Mutating an antibody Fv against a DUF4440 protein

The starting design is an antibody Fv that sits across the strands of its target, a DUF4440 domain-containing protein from Chloroflexota. All structures and outcomes here are computed predictions, and none comes from an experiment.

Target sequence: MDWVRFMNAGDVERLGSLFMPAAVWIPKDEPALEGWGAISGWFQRVFGSYQYQLSVSDPVVRFAGDWAVESARVLTIVAPLDGTESSTHNGAYTIIWRRRDDELWAIDRYIDDSG

Starting design: VH: QVQLQQSGPGLVKPSGTLSLTCAVSGASISSDYLWSWVRQSPGRGLEWIGGIYYDFPAYYSPSLKSRVTMSVDQPKNQFSLHLTSVTAADTAVYYCARMSVSSSYWGQGTLVTVSS VL: DIQLTQSPSSLSVSVGDRVTITCRASQAIILFFAWYQQKPGKAPKLLLYAVSKLQSGVPSRFSGSGSGTDFTLTISSLQPEDFATYYCQHTGFTNFFGGGTKVEIK

Co-folded model of the target and the binder:
């Protein structure tokens, strides 16, 4: 899972290679982040203050031509870089993938949900 | 406040199954912490066996993965370790622990001897 | 999976000595790194977490540092109660330990 590895590394540049330019991230209980500009801004802010460790469970991927839908459960450890107490979050996500002209898959939509 | 109390037999025959239980008080087993088992062979280092978050699949050490099963008993607020096909190499002190990146709580330890 | 290699495996030292223990990870670690102390017959005790953060009740003579793949535990002036075995650990959803470093008298 490339996107999980890049999240765990705080690697905004490599995460960018996985997102469509017009991708939309729909966070749980927050306004949508539209386009890679808004999404990368969020990553830059949070990786400046936190380290993440994600563990994905029960991934299901369904293909329909140039589209795929991935859903999974996820545990996330969020650790402040200043060493204060970390938190662990139990959640779920849905990713809508789209196949690009170069045959690589990229994120069109990332949707946080409660599972 | 958080206390982990171990139970289970201290003697297991070769090729049998090692079974240990950890009773938790002062916290809920369904909380988002890693409930782990760690062992230490006589005169050797610590070996993390695996851990479980309440409703997620367990995480197992690759070296033991084929022989280990962990489970949670939420009504009893307990978690358990089962290690199959034991040999003398599995003789160790076994600890249960609740782990996070900033804390850990440990059981009292149980010496399990694998002998005929 | 991250492998941790501690060195040295043992130290023979005197009270008052500065003690340095190193741990090398097979992959880069940012924050999910801890040190434990264990005395014979006792469960391990968490000393430091998040690379350098002292656990409550741990004396200030203990310090941790490091980045990338190289991490260090330092005891600035060894006390009699510090003779023990020390373990590094990568933390999180898995909790792999290093091989340990035994700190013993002389």
């Amino acid at each position: 899972m490339d996107w999980v590895r890049f999240m765990n590394a705080g690697d905004v540049e490599r995460l960018g290679s996985l997102f469509m330019p017009a991708a939309v991230w729909i966070p749980k209980d927050e306004p949508a982040l539209e386009g890679w500009g808004a999404i990368s801004g969020w990553f830059q802010r949070v990786f400046g203050s936190y380290q993440y460790q994600l563990s994905v469970s029960d991934p299901v991927v369904r293909f329909a031509g140039d589209w795929a839908v991935e859903s999974a459960r996820v545990l996330t450890i969020v650790a402040p870089l200043d060493g204060t107490e970390s938190s662990t979050h139990n959640g779920a996500y849905t990713i809508i993938w789209r196949r690009r002209d170069d045959e690589l898959w990229a994120i069109d939509r990332y949707i946080d949900d409660s599972g | 406040q958080v206390q982990l109390q171990q139970s289970g037999p201290g003697l297991v025959k070769p090729s049998g199954t090692l079974s240990l239980t950890c009773a938790v008080s002062g916290a809920s087993i369904s909380s988002d912490y890693l409930w782990s088992w760690v062992r230490q062979s006589p005169g050797r280092g610590l070996e993390w066996i695996g851990g479980i978050y309440y409703d997620f699949p367990a995480y197992y050490s690759p070296s033991l993965k084929s022989r280990v099963t962990m489970s949670v008993d939420q009504p009893k607020n307990q978690f358990s370790l089962h290690l199959t096909s034991v040999t003398a190499a599995d003789t160790a002190v076994y600890y249960c622990a609740r782990m996070s990146v900033s804390s850990s709580y440990w059981g009292q330890g149980t010496l399990v001897t694998v002998s005929s | 999976d991250i492998q941790l290699t501690q060195s040295p495996s043992s130290l023979s030292v005197s009270v008052g000595d500065r003690v340095t223990i190193t741990c090398r990870a097979s992959q880069a670690i940012i924050l999910f790194f801890a040190w434990y102390q264990q005395k014979p017959g006792k469960a391990p005790k968490l000393l430091l977490y998040a690379v350098s953060k002292l656990q409550s009740g741990v004396p200030s003579r203990f310090s941790g540092s490091g980045s990338g793949t190289d991490f260090t535990l330092t005891i600035s002036s060894l006390q009699p109660e510090d003779f023990a075995t020390y373990y590094c650990q990568h933390t999180g959803f898995t909790n792999f330990f290093g091989g340990g470093t035994k700190v013993e008298i002389k």

Residues are numbered sequentially along each chain, not by an antibody scheme. In CDR-H2, heavy-chain Phe56 lies against target Ser57, Arg73, Val74, Leu75 and Asn90, while heavy-chain Asp55 forms a salt bridge with that arginine. In CDR-L1, light-chain Ile30, Leu31 and Phe32 gather around target Gln51. From CDR-L3, light-chain Phe93 covers target Gln53 to Ser55 and Leu75 to Ile77. Each mutant is made from and compared with the parent sequence, meaning the best design so far.

What does proline do in place of heavy-chain Tyr59?

Prediction: The mutation is predicted to be neutral, and the parent sequence stays. Tyrosine rests against target Ser55 and hydrogen-bonds to it, whereas proline only grazes it. Among other shifts, heavy-chain Asp55 loses its salt bridge to target Arg73, and light-chain Phe93 gains contact with target Thr88. The lost interactions may be worth little, or the gain may offset them.

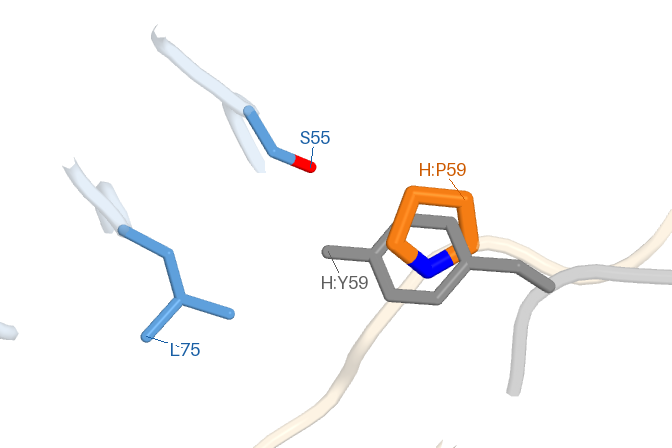
Proline in place of heavy-chain Tyr59, with the old side chain gray, the new one orange, and target Ser55 and Leu75 blue. Throughout, dashed lines are the polar contacts of just the one model drawn; some don't hold up in repeat predictions, and the text doesn't count them.

How does arginine fare in place of light-chain Ala50?

Prediction: Predicted affinity falls. Alanine scarcely reaches target Gly83, while arginine lies against it and hydrogen-bonds to the target backbone at Pro80, Gly83 and Thr84. However, light-chain Lys53 loses target Gly83, and light-chain Phe32 loses target Tyr52. The new bonds may not repay the cost of disturbing neighbors and stripping water from a charged group.

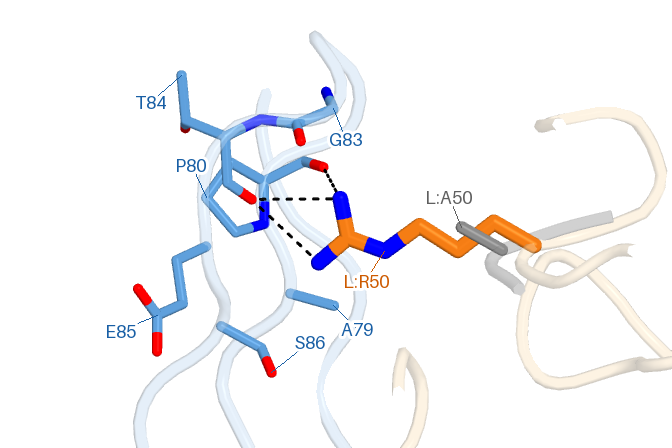
Arginine in place of light-chain Ala50, near target Pro80, Gly83 and Thr84.

What follows from phenylalanine in place of heavy-chain Asp32 and isoleucine in place of heavy-chain Phe56?

Prediction: The pair is predicted to weaken binding. Heavy-chain position 32 trades target Thr88 for Leu75 and Asn90. The isoleucine keeps only target Leu75 from the patch the old ring covered, and heavy-chain Asp55 loses its hydrogen bonds to target Arg73 and Asn90. A branched side chain probably covers these strands less well than a flat ring, though the two mutations are not separated here.

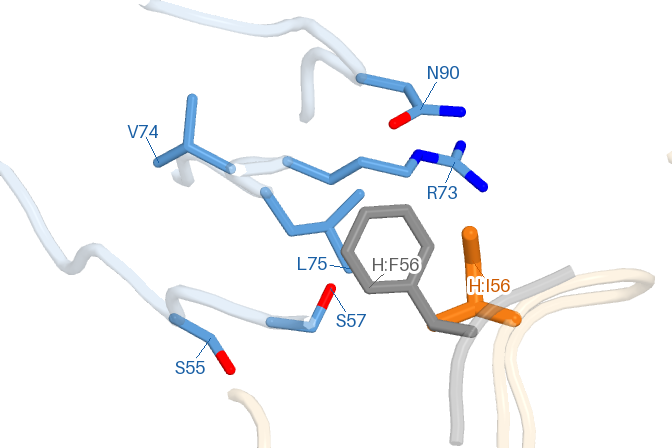
Isoleucine in place of heavy-chain Phe56, with target Ser57, Arg73, Val74, Leu75 and Asn90.

What about valine in place of light-chain Ile29, together with isoleucine in place of light-chain Leu31?

Prediction: Predicted affinity rises, and this mutant becomes the parent sequence. Light-chain position 29, previously without lasting contact, gains a backbone hydrogen bond to target Gln51. Light-chain position 31 keeps its backbone bond to target Gln51 and its contact with Leu81, but leaves Ala79. Light-chain Ala50 settles against target Gly83, and heavy-chain Asp32 moves off target Thr88. The reshaped side chains may seat CDR-L1 better, but neither can be credited alone.

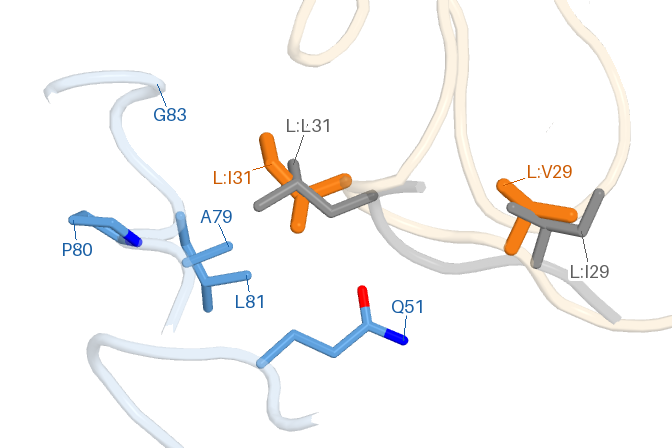
Valine and isoleucine in place of light-chain Ile29 and Leu31, near target Gln51, Ala79 and Leu81.

What happens with aspartate in place of heavy-chain Phe56 and histidine in place of heavy-chain Tyr59?

Prediction: There is a large predicted loss. In the parent sequence, the phenylalanine spans target Ser55 to Ser57 and Arg73 to Leu75, and the tyrosine hydrogen-bonds to target Ser55. The mutant cannot be placed reliably, so its contacts are unknown. Putting a charge on a partly hydrophobic patch is a plausible cause, although histidine may contribute.

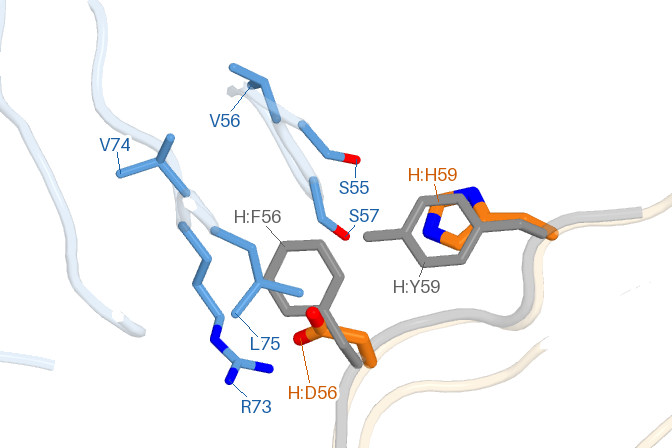
Aspartate and histidine in place of heavy-chain Phe56 and Tyr59, laid onto the earlier pose beside target Ser55 to Ser57 and Arg73 to Leu75.

What is the effect of leucine in place of light-chain Val29?

Prediction: Predicted affinity is about the same, so valine stays. The backbone hydrogen bond to target Gln51 gives way to a glancing contact, which suggests that this particular bond is dispensable.

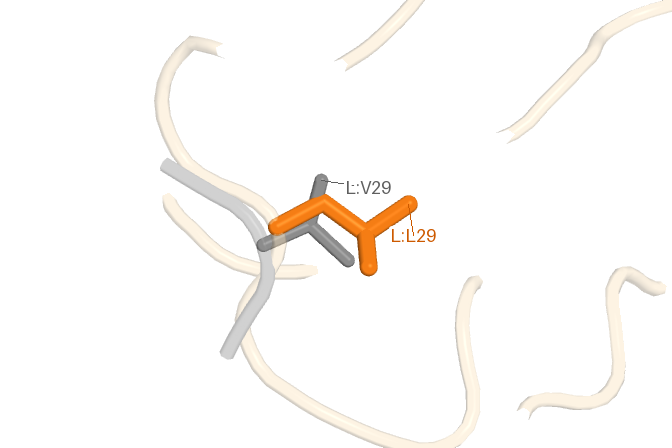
Leucine in place of light-chain Val29, with no target residue near enough to draw.

How do tyrosine in place of light-chain Val29 and serine in place of light-chain Ile30 fare together?

Prediction: They are expected to reduce affinity sharply. Tyrosine loses the backbone bond to target Gln51 and finds no stable contact, while serine only brushes the glutamine that isoleucine leaned against. Light-chain Ala50 also leaves target Gly83. Since leucine gave up the same bond without a predicted cost, the bulk of tyrosine or the shortness of serine is a likelier cause.

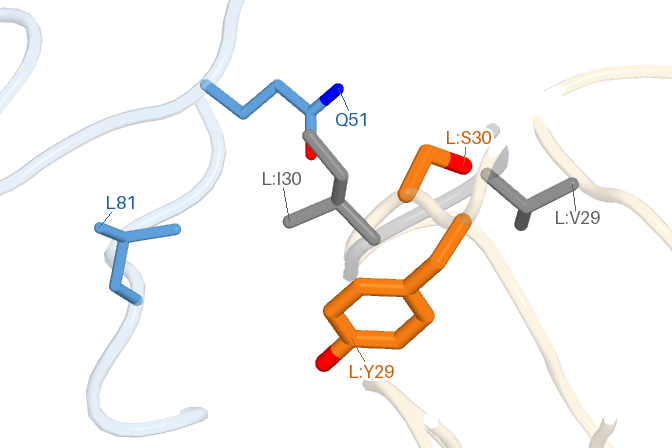
Tyrosine and serine in place of light-chain Val29 and Ile30, with target Gln51 and Leu81.

What does leucine do in place of heavy-chain Phe56?

Prediction: This mutation is predicted to be deleterious. Of the broad target patch under the ring, leucine retains only Leu75, and heavy-chain Asp55 loses its salt bridge to target Arg73. Hydrophobicity alone therefore seems insufficient here, and a wide aromatic face is probably needed to span the strands.

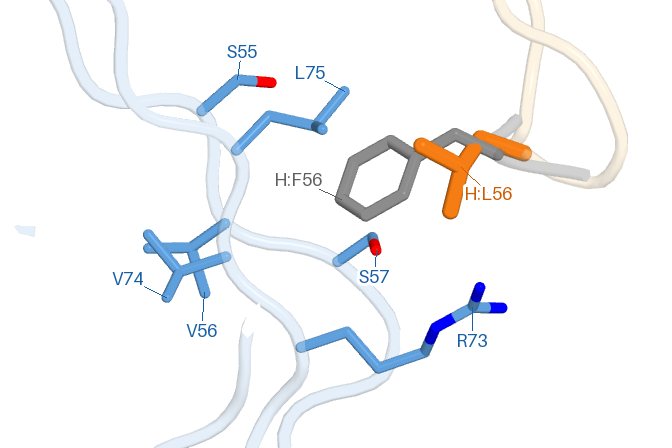
Leucine in place of heavy-chain Phe56, with target Ser55 to Ser57 and Arg73 to Leu75.

What comes of glutamate in place of heavy-chain Asp55 and arginine in place of light-chain Ile31?

Prediction: Predicted affinity falls steeply. The aspartate had a backbone hydrogen bond and a salt bridge to target Arg73, and the isoleucine touched target Gln51 and Leu81. No dependable arrangement emerges for the mutant. Glutamate preserves the charge, whereas arginine introduces one where a hydrophobic contact stood, so arginine is the stronger suspect, but this is untested.

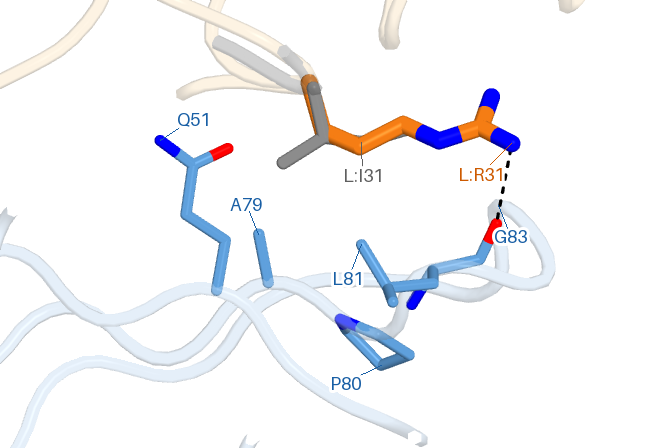
Arginine in place of light-chain Ile31, with target Gln51, Ala79 and Leu81.

What happens with serine in place of heavy-chain Pro57?

Prediction: It is predicted to weaken binding greatly. Proline rests against target Ser57, and without it the complex cannot be modelled with confidence. Because proline restricts the backbone, it may hold CDR-H2 in the shape that presents the neighboring heavy-chain Phe56.

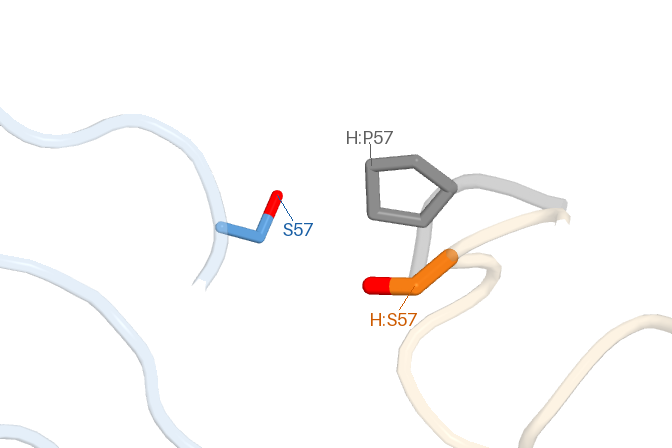
Serine in place of heavy-chain Pro57, laid onto the earlier pose beside target Ser57.

How does arginine fare in place of light-chain Ile30?

Prediction: Arginine is expected to enhance affinity, and it joins the parent sequence. Both side chains lie against target Gln51 and no new bond appears, so the contacts do not explain the predicted gain. Possibly the long stem of arginine preserves the packing while its charged tip suits the surrounding water.

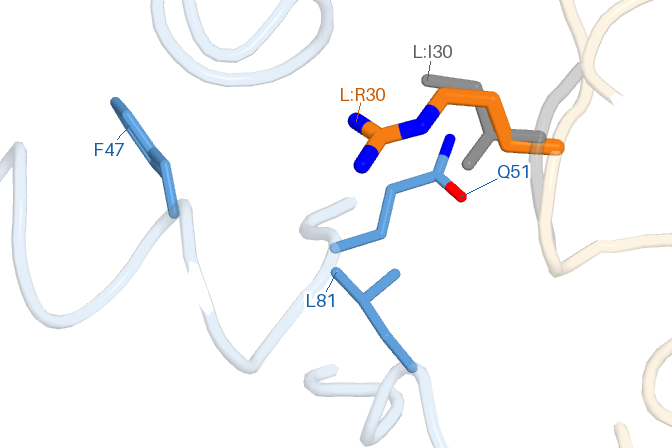
Arginine in place of light-chain Ile30, near target Phe47, Gln51 and Leu81.

What follows from leucine in place of heavy-chain Phe56 and methionine in place of light-chain Phe93?

Prediction: The result is a predicted loss. Methionine keeps the ring's target contacts and the backbone hydrogen bond to target Gln53. Leucine holds target Arg73 and Leu75 but gives up Ser57 and Val74. Leucine alone was already predicted to be deleterious, so it could account for the outcome, leaving the effect of methionine unresolved.

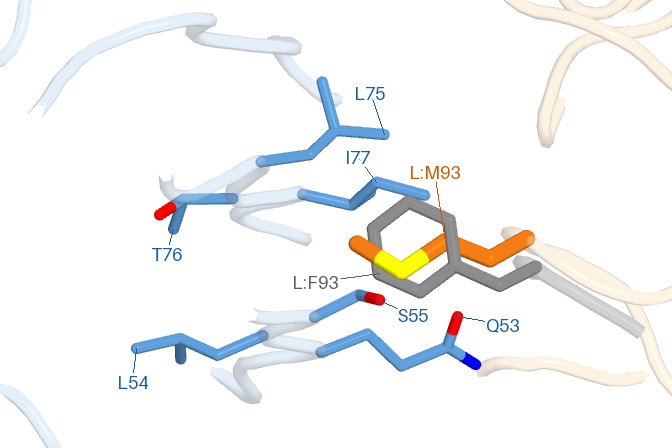
Methionine in place of light-chain Phe93, with target Gln53 to Ser55 and Leu75 to Ile77.

What is the effect of glutamine in place of heavy-chain Leu34?

Prediction: Predicted affinity holds level, and the mutation is not kept. Neither residue has a lasting contact with the target, which may be why the change in polarity matters little.

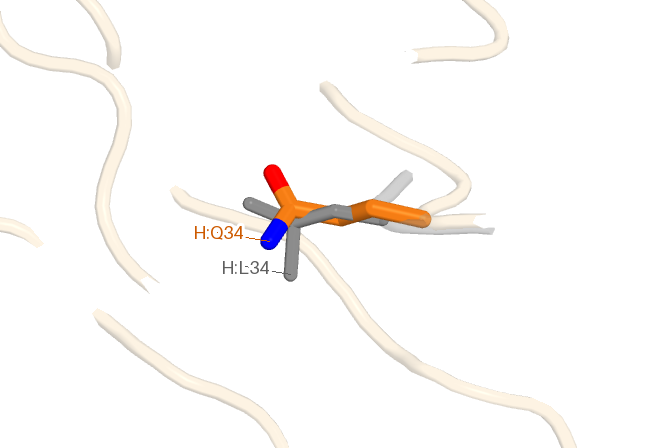
Glutamine in place of heavy-chain Leu34, with no target residue close enough to show.

What does tyrosine do in place of heavy-chain Asp55?

Prediction: The swap is predicted to be neutral, and aspartate stays. The backbone hydrogen bond to target Arg73 survives, while the salt bridge is exchanged for contact with target Asn90. A negative charge thus seems optional here, at least when other packing replaces it.

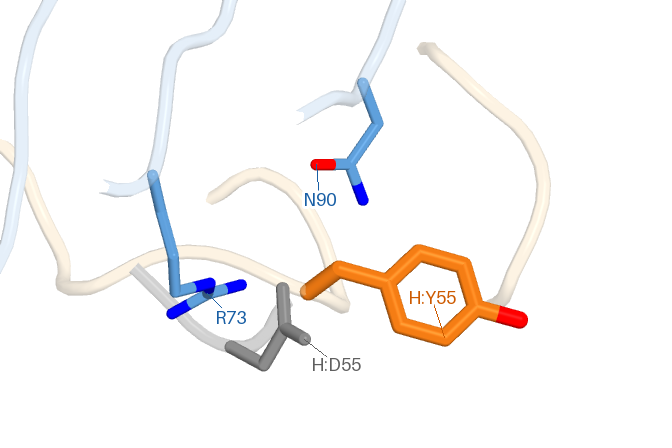
Tyrosine in place of heavy-chain Asp55, beside target Arg73 and Asn90.

What about threonine in place of light-chain Phe32?

Prediction: Threonine is expected to reduce affinity. The ring reached target Gln51, Tyr52, Gln53, Ile77 and Ala79, whereas threonine engages only Gln51, though with new hydrogen bonds. Backbone bonds from light-chain Val29 to target Gln51 and from light-chain Phe93 to target Gln53 also disappear. Local polar bonds apparently cannot replace a ring that bridges strands.

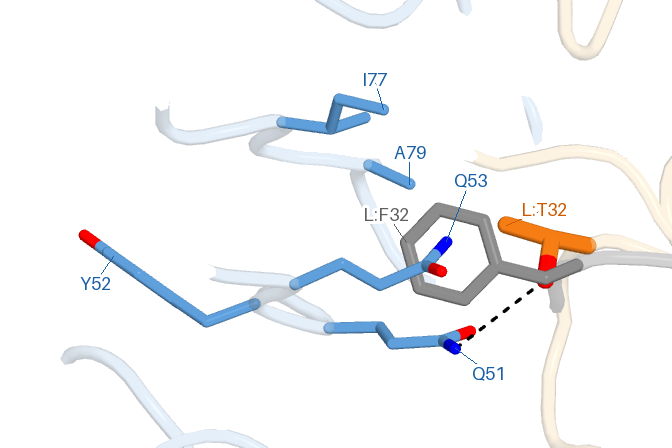
Threonine in place of light-chain Phe32, with target Gln51 to Gln53, Ile77 and Ala79.

What comes of leucine in place of heavy-chain Asp32 and proline in place of light-chain Ile31?

Prediction: Together they are predicted to be strongly deleterious. Leucine contacts target Thr88, His89 and Asn90, where aspartate only skimmed Thr88. Proline still touches target Gln51 but loses the backbone bond to it and the contact with target Leu81. Light-chain Val29 loses its bond to that glutamine, light-chain Arg30 its packing there, and heavy-chain Phe56 its contact with target Ser57. Proline lacks an amide hydrogen and may distort CDR-L1, though leucine could share the blame.

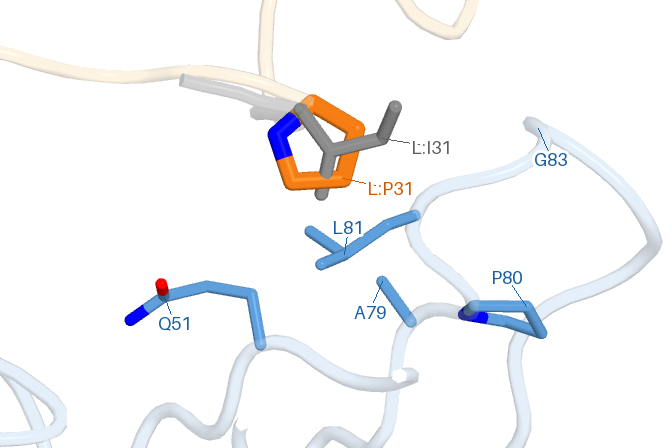
Proline in place of light-chain Ile31, near target Gln51, Ala79 and Leu81.

How does serine fare in place of light-chain Arg30?

Prediction: Predicted affinity drops by a wide margin. Serine keeps contact with target Gln51 and adds a hydrogen bond to it, and light-chain Ile31 gains target Ala79. Yet light-chain Val29 and Ile31 both lose their backbone bonds to that glutamine. A larger residue, whether isoleucine or arginine, may be needed to keep this loop well seated, which would also fit the earlier mutant with serine here.

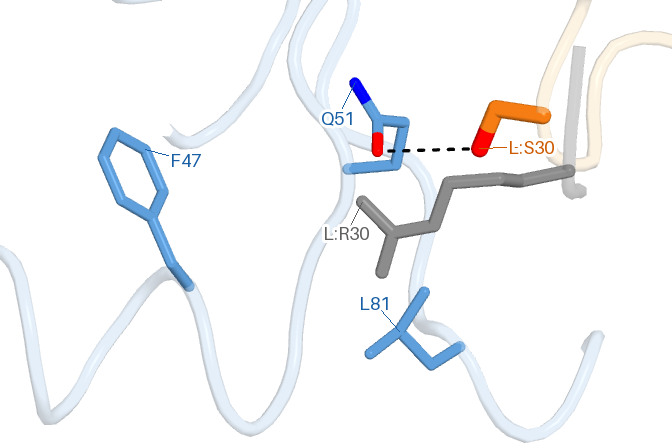
Serine in place of light-chain Arg30, near target Phe47, Gln51 and Leu81.

The best design overall carries valine, arginine and isoleucine in place of light-chain Ile29, Ile30 and Leu31, with the heavy chain unchanged. Its predicted binding is far stronger than that of the starting design, and its interface is modelled with confidence.

Final design: VH: QVQLQQSGPGLVKPSGTLSLTCAVSGASISSDYLWSWVRQSPGRGLEWIGGIYYDFPAYYSPSLKSRVTMSVDQPKNQFSLHLTSVTAADTAVYYCARMSVSSSYWGQGTLVTVSS VL: DIQLTQSPSSLSVSVGDRVTITCRASQAVRIFFAWYQQKPGKAPKLLLYAVSKLQSGVPSRFSGSGSGTDFTLTISSLQPEDFATYYCQHTGFTNFFGGGTKVEIK

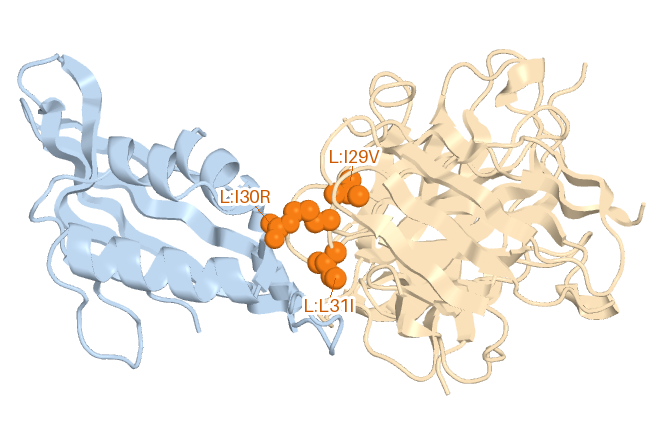
The whole final complex, with the target pale blue, the binder pale orange and the side chains that differ from the start as orange spheres.

The predictions favor a binder that fits CDR-L1 closely around target Gln51. In the light chain, that means an aliphatic residue such as valine or leucine at 29, arginine over isoleucine at 30, and a hydrophobic residue at 31 that keeps its backbone hydrogen bond. They also favor broad rings across the target's strands at heavy-chain Phe56 and light-chain Phe32, along with proline at heavy-chain position 57. Light-chain Phe93 covers a wide patch too, though its need for a ring is unsettled. Heavy-chain positions 34, 55 and 59 each tolerate the single substitution tried.

The predictions argue against shrinking heavy-chain Phe56 or light-chain Phe32, against serine at light-chain position 30 or heavy-chain position 57, and against arginine at light-chain position 50. Tyrosine at light-chain position 29 and proline or arginine at 31 are suspect, but appear only in paired mutations. On this surface, extra hydrogen bonds bring no predicted gain when they cost existing packing or backbone bonds.